# A nanobody against the pilus assembly protein PilF

The target, Tfp pilus assembly protein PilF from Povalibacter: MLLLSALALLASCSSSPNRERVQLMQLARQADLNYQSGKFDVARQQYERLVAANPRFVPGHLRLGALAYRKGDVSSARERFEIATRLDPRNEQAKYNLAMLHLNEASRLLNDYAKLTAKATHRQDVLVLLSHLKEFGEK

The starting nanobody, numbered sequentially along its chain: EVQLVESGGGLVQAGGSLRLSCAASGSTSIFNIMGWYRQAPGKQRVVVASISSSGRTSYSNSVKGRFTISRDNAKNTVYLQMNSLKPEDTAVYYCWLREAFGLNYWGQGTQVTVSS

Predicted complex (target, then binder):
């Protein structure tokens, strides 16, 4: 009787919403440390778990977007940043990340254009624009 | 994916000079910062100098006036000219690149040893 009651209480405590919330907070901290140190595969797996547990976890979508960008998957990065902006339309980092993704992609195309020849029609204007974009994106 | 390859480390006497180089492959973003960190024996890795793609530089106080950072955007290469070297500059020097979205990349490191 007492042993069965203790096992039921332990099982109830192990599934406590407070304990799960603390574990997810610790996982989020670990994921950010791995991300900042460049342990990207581990960080990706941790953020995938965080978003699976809470699909509204905006920082998780932002980091997963950046990790997709790192692998050259621009479409997945865009999708993740768009999810973040829909979940929180006032999130400054989400708006900035989405804008910077588009600017980076445009800059890549403009740089390729400028490399075509010295005779490219818009080359001078493109080079000036690229120099300003470099200053804008620096922080 | 970005990869960083350092070169130019070695052994030098106090008062001497070295020039470190780091070539980045795979980076196409114009929104990157390159630089150097160093880690002395038994100490934490600390920033030495950084340079943006537009050429804006920053230096730690311990190296101002002695070290000069520069970059060649066409070669995706950053350089660290180290003059007036001191034994205290002895460390493993790591090339560092910060890409968009807070992505940080690190080189394998190059040893600099300054003997008296």
């Amino acid at each position: 009787m007492l042993l069965l009651s203790a096992l039921a209480l332990l099982a109830s405590c192990s599934s406590s919403p407070n304990r799960e919330r603390v574990q997810l907070m610790q996982l989020a901290r670990q994921a950010d440390l791995n991300y900042q140190s460049g342990k990207f595969d581990v960080a990706r797996q941790q953020y995938e778990r965080l978003v699976a547990a809470n699909p509204r976890f905006v920082p998780g979508h932002l980091r997963l977007g950046a990790l997709a960008y790192r692998k050259g998957d621009v479409s997945s990065a865009r999708e993740r940043f768009e999810i973040a902006t829909r979940l929180d339309p006032r999130n400054e980092q989400a708006k900035y990340n989405l804008a910077m993704l588009h600017l980076n992609e445009a800059s890549r195309l403009l740089n390729d254009y400028a490399k075509l020849t010295a005779k490219a029609t818009h080359r001078q204007d493109v080079l000036v624009l690229l120099s300003h974009l470099k200053e804008f994106g620096e922080k | 994916e970005v990869q960083l390859v350092e070169s130019g480390g070695g052994l030098v006497q106090a008062g001497g000079s070295l020039r470190l180089s780091c070539a980045a492959s795979g980076s196409t973003s114009i929104f990157n910062i390159m630089g150097w960190y160093r880690q002395a024996p038994g100490k934490q890795r600390v920033v030495v100098a950084s340079i943006s793609s537009s050429g804006r530089t920053s230096y730690s106080n311990s190296v101002k006036g002695r070290f000069t950072i520069s970059r060649d955007n066409a070669k995706n290469t950053v350089y660290l000219q180290m003059n007036s070297l001191k034994p205290e500059d002895t460390a493993v020097y790591y090339c560092w690149l910060r890409e968009a979205f807070g992505l940080n990349y690190w080189g394998q490191g190059t040893q600099v040893t300054v003997s008296s």

All structures and binding outcomes here are computed predictions, not assay measurements.

## CDR1 and CDR3 beside target N104

The first variant changes S to D at position 29 in CDR1, and E to G at 99 and A to S at 100 in CDR3. S29 hydrogen-bonds to target N104, E99 rests on target Y69, and A100 has no stable partner. Introducing these mutations raises the predicted affinity, making this the baseline. D29 hydrogen-bonds to target Y69 and N104 and forms a salt bridge with R108, while S100 also bonds to target N104. These polar links probably outweigh the contact lost at 99.

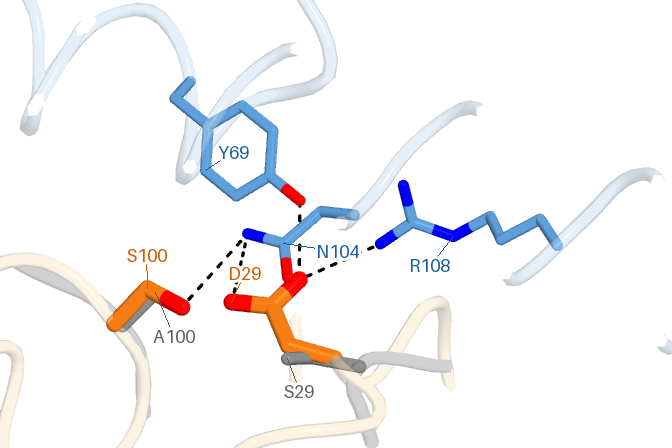
S to D at 29 and A to S at 100 near target Y69, N104 and R108, with old side chains gray, new ones orange and target residues blue. In every panel, a dashed line is a polar contact in that particular model; the description keeps to bonds found in a majority of the models.

## CDR2 and CDR3 on the target's helices and tail

Next come S to H at position 53, S to V at 100, F to Q at 101 and G to L at 102. S53 touches target K134, S100 bonds to target N104, and G102 grazes target Y35. F101 nestles among target A66, Y69, F81, N97, M100 and L101. With these mutations introduced, predicted affinity falls steeply. No reliable pose emerges; polar glutamine plausibly suits that largely hydrophobic pocket poorly.

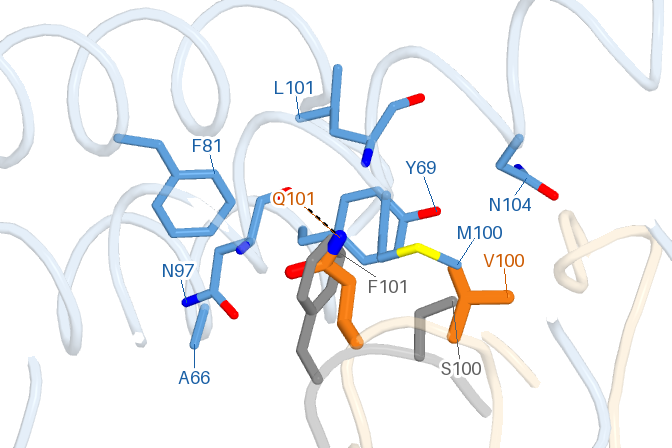
F to Q at 101 and S to V at 100, with target Y69, F81, M100 and N104.

Another variant changes S to K at position 53, R to T at 56 and L to T at 103. S53 meets target K134, R56 pairs with target E138, and binder L103 covers target Y35, F40 and R70. The set is a large predicted setback. Its placement is uncertain, but it removes a charge pair and shrinks a hydrophobic side chain.

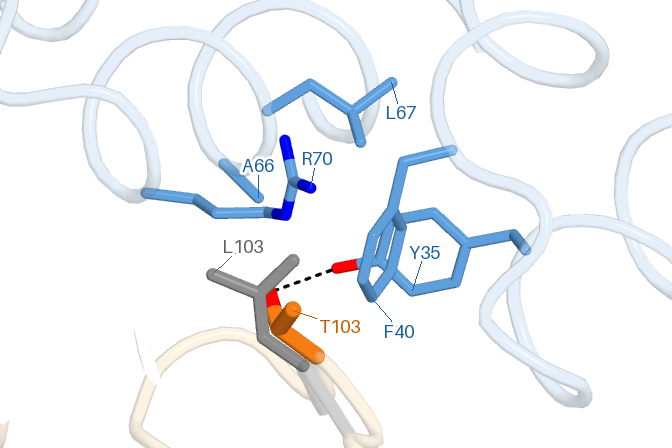
L to T at 103, with target Y35, F40 and R70.

S to D at position 52, G to M at 55, R to H at 56 and Y to P at 105 come together. S52 and R56 bond to target E138, which G55 brushes, and Y105 lies on target F40 and R70. With these mutations, modelled affinity drops sharply. The pose is unresolved, though aspartate could repel target E138 just as its arginine partner disappears.

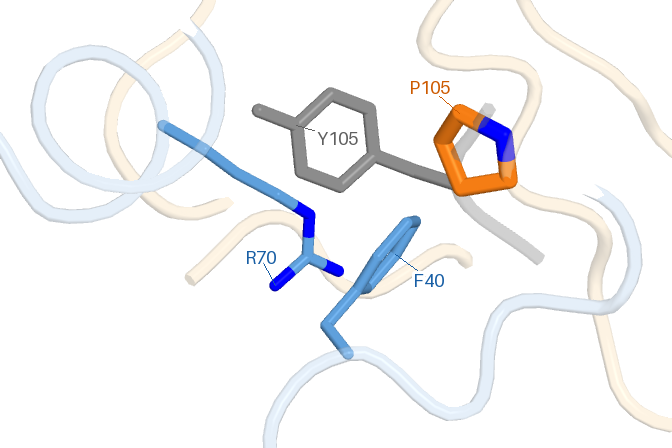
Y to P at 105, with target F40 and R70.

## Positions 31 and 54 and their neighbours

This variant changes F to A at position 31, S to G at 54, R to K at 98 and N to E at 104. F31 contacts target M100, L103, N104, L133 and G137, and S54 bonds to target E138. R98 has no steady partner, and binder N104 starts out bonded to the backbone of target Q36. The combination strengthens predicted binding and becomes the baseline. A31 and E104 only skim the target and K98 stays free, but G54 gains a backbone-to-backbone hydrogen bond with target K134. Smaller residues may let the loops settle closer.

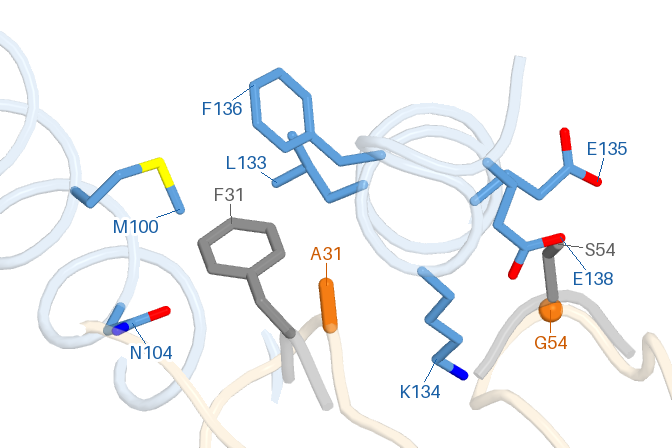
F to A at 31 and S to G at 54, with target L133, K134 and E138.

The next mutations are S to G at position 52, R to I at 56 and F to G at 101. The first two residues hold target E138, and F101 fills the pocket. Introducing them greatly lowers predicted affinity. No dependable pose is found, perhaps because both sites lose their side-chain contacts at once.

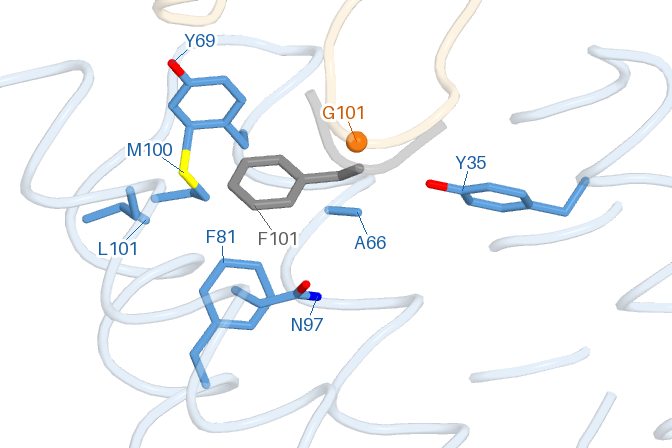
F to G at 101, laid onto the baseline pose, with target Y69, F81 and M100.

A further variant changes S to G at position 52, G to L at 54, S to K at 100 and L to F at 103. S52 and G54 bond to target E138 and K134, S100 bonds to target N104, and binder L103 lies on target F40, A66 and R70. With these introduced, computed affinity falls. F103 adds target Y35 and L67, but positions 52, 54 and 100 lose their hydrogen bonds, which extra packing apparently cannot repay.

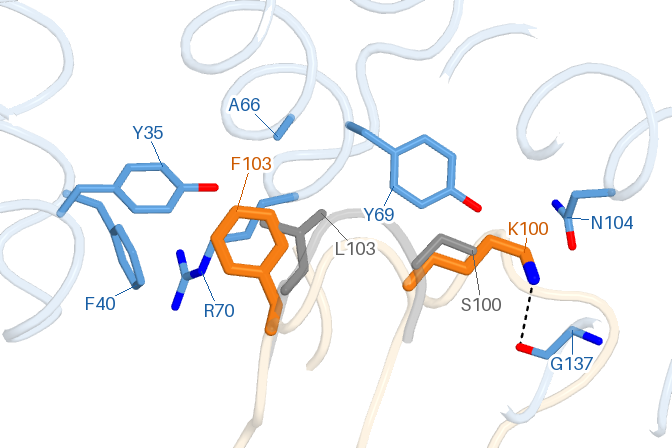
L to F at 103 and S to K at 100, with target Y35, F40, Y69 and N104.

A to W at position 31 is paired with S to I at 100. A31 skims target L133, K134 and F136, while S100 bonds to target N104. The pair is a setback for predicted binding. W31 packs widely, from target M100 to G137, yet I100 cannot keep the serine's bond, and S53 and G54 lose theirs to the backbone of target K134. The bulky ring may displace CDR2.

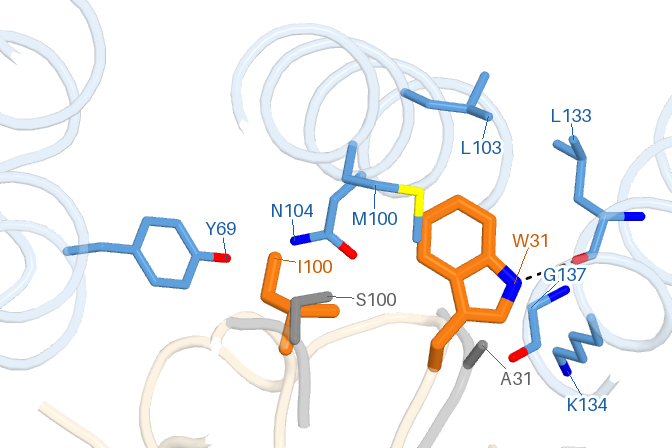
A to W at 31 and S to I at 100, with target M100, N104, L133 and K134.

## CDR3 in the pocket at target Y69 and F81

Here the mutations are R to N at position 56, S to Y at 100 and F to I at 101. R56 pairs with target E138, S100 bonds to target N104, and F101 occupies the pocket. With them, predicted affinity falls a long way. N56 offers only a neutral hydrogen bond, and Y100 packs without one. I101 loses target Y35, A66, M100 and L101, suggesting that it underfills the pocket.

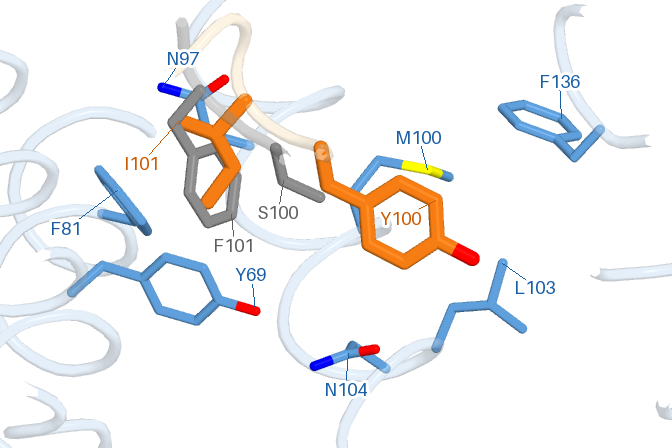
F to I at 101 and S to Y at 100, with target Y69, F81, M100 and N104.

Another set changes S to N at position 53, F to Y at 101 and Y to V at 105. S53 bonds to the backbone of target K134, F101 sits in the pocket, and Y105 leans on target R70. These mutations greatly weaken predicted binding. With no trustworthy pose the cause is unclear, though the pocket may lack room for a hydroxyl.

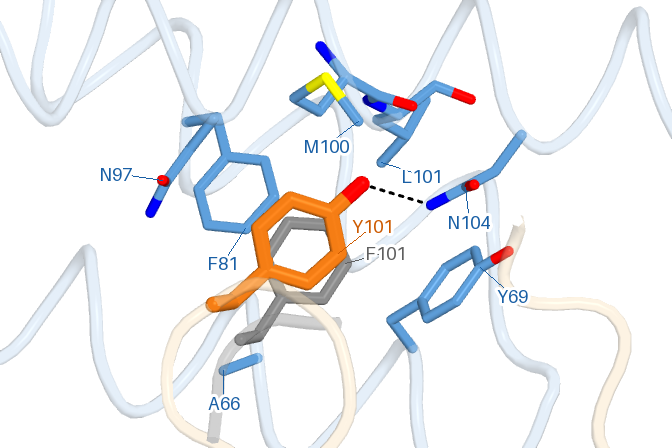
F to Y at 101, with target A66, Y69, F81 and N97.

S to Y at position 53 and Y to L at 105 replace residues touching target K134 and R70, respectively. Introducing them sharply lowers predicted affinity. The binder cannot be placed reliably; tyrosine might crowd the backbone that S53 approaches so closely.

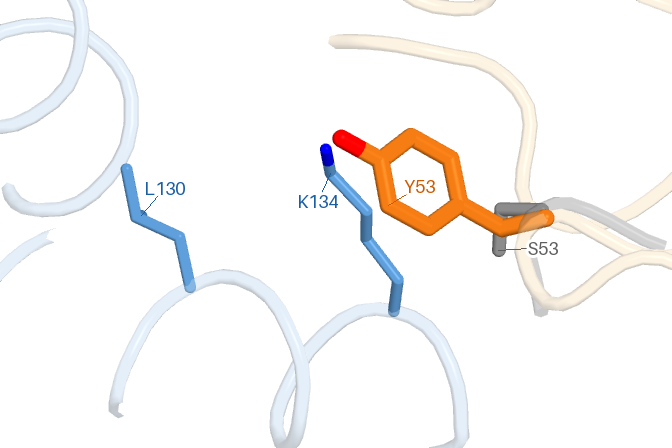
S to Y at 53, laid onto the baseline pose, with target L130 and K134.

The following variant changes I to V at position 30, A to R at 31 and F to E at 101. I30 rests on target S107, L133 and K134, A31 skims the surface nearby, and F101 fills the pocket. With these introduced, modelled affinity plunges. No clear pose results, and burying a carboxylate among hydrophobic residues is one likely cost.

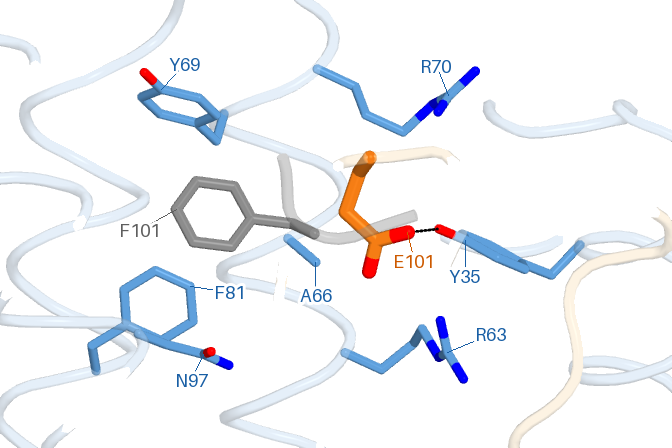
F to E at 101, with target R63, Y69, F81 and N97.

## CDR2 on the target's tail, with the flanking loops

T to I at position 28 accompanies S to H at 52. T28 bonds through its backbone to target R108, and S52 bonds to target E138. The pair is an improvement for predicted binding and becomes the baseline. I28 hardly touches the target, whereas H52 hydrogen-bonds to the backbone of target K134 and F136 and lies against E135 and E138. Histidine's longer reach is the likelier contributor.

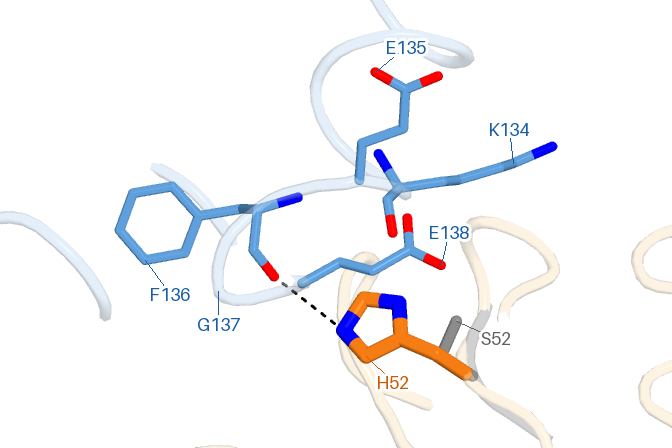
S to H at 52, with target K134, E135, F136 and E138.

Next are A to I at position 31, H to S at 52 and L to F at 103. A31 touches target F136, H52 holds the tail's backbone, and binder L103 covers target F40, A66 and R70. With these mutations, predicted affinity falls. I31 finds no new partner and F103 spreads further, but the histidine's bonds vanish, as does F101's backbone bond to target Y35. Either loss could matter.

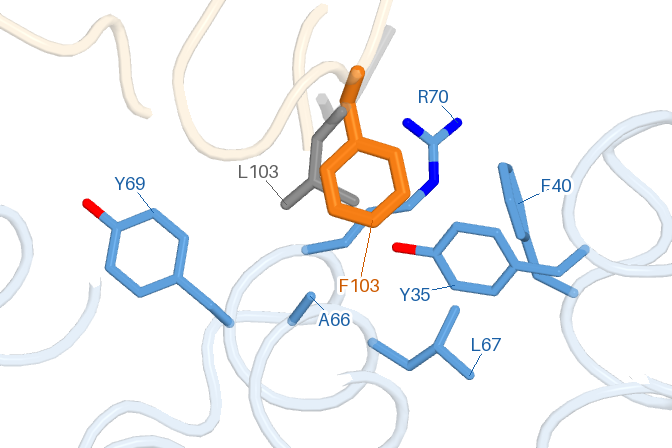
L to F at 103, with target Y35, F40, L67 and R70.

This variant changes G to N at position 54, F to L at 101 and L to V at 103. G54 bonds to target K134, F101 fills the pocket, and binder L103 covers the patch beside it. The mutations greatly weaken computed binding. N54 loses the backbone bond, binder L101 reaches less of the pocket, and V103 keeps only target R70. Both CDR3 replacements seem too small.

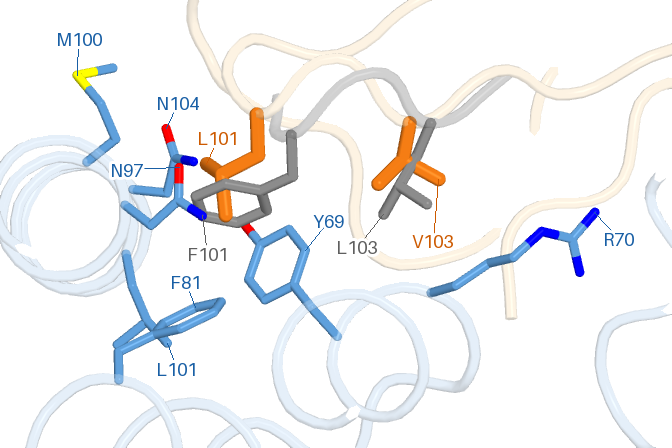
F to L at 101 and L to V at 103, with target Y69, R70, F81 and M100.

Another combines S to F at position 27, A to F at 31, G to I at 55 and Y to F at 105. The old residues touch target R108, F136, E138 (faintly) and R70, respectively. Introducing these mutations lowers predicted affinity by a wide margin. Positions 55 and 105 keep their contacts and F27 and F31 gain packing, but D29 loses its salt bridge to target R108. The added rings may shift CDR1.

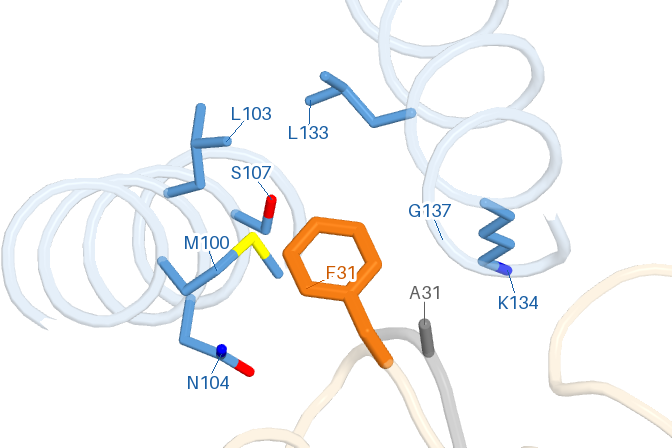
A to F at 31, with target M100, L103, N104 and L133.

D to S at position 29 and H to S at 52 restore two starting residues. D29 engages target Y69, N104 and R108, and H52 holds the tail's backbone. With both introduced, predicted affinity falls. S29 makes only glancing contact and S52 bonds only to target E138, suggesting that at least one of the longer side chains matters.

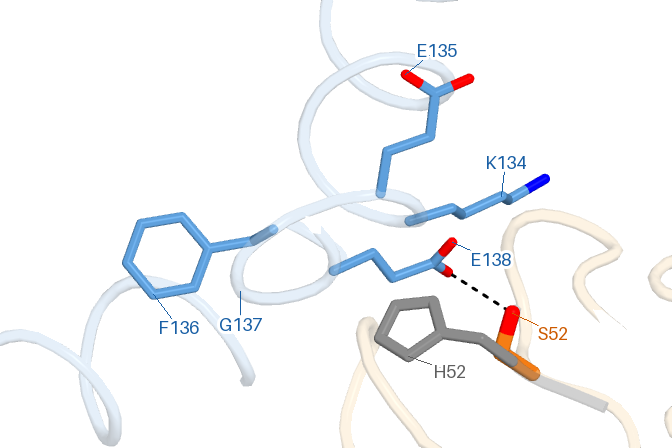
H to S at 52, with target K134, F136 and E138.

## What PilF wants from a binder

The best design carries I28, D29, A31, H52, G54, K98, G99, S100 and E104. It has a confidently modelled interface and is predicted to bind far better than the start.

Its sequence: EVQLVESGGGLVQAGGSLRLSCAASGSIDIANIMGWYRQAPGKQRVVVASIHSGGRTSYSNSVKGRFTISRDNAKNTVYLQMNSLKPEDTAVYYCWLKGSFGLEYWGQGTQVTVSS

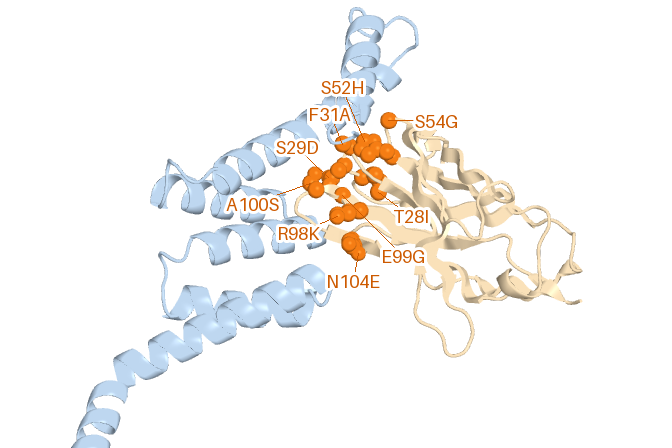
The final complex, with the target pale blue, the binder pale orange and side chains that differ from the start as orange spheres.

Because mutations always come in groups, each position's role is inferred. In CDR3, the predictions favor phenylalanine at 101 for the pocket around target Y69 and F81; every variant replacing it fares far worse. Beside it they favor a small hydrogen-bonding serine at 100, leucine at 103 on target F40, A66 and R70, and tyrosine at 105 on R70.

In CDR1, they favor aspartate at 29 facing target R108, isoleucine at 30 against target L133, and little bulk at 31. In CDR2, they favor histidine at 52, small S53 and G54 to hydrogen-bond with the target's backbone, and arginine at 56 along target E138. They disfavor shrinking or adding polarity to residue 101, crowding CDR2, and trading hydrogen bonds or salt bridges for extra hydrophobic contact.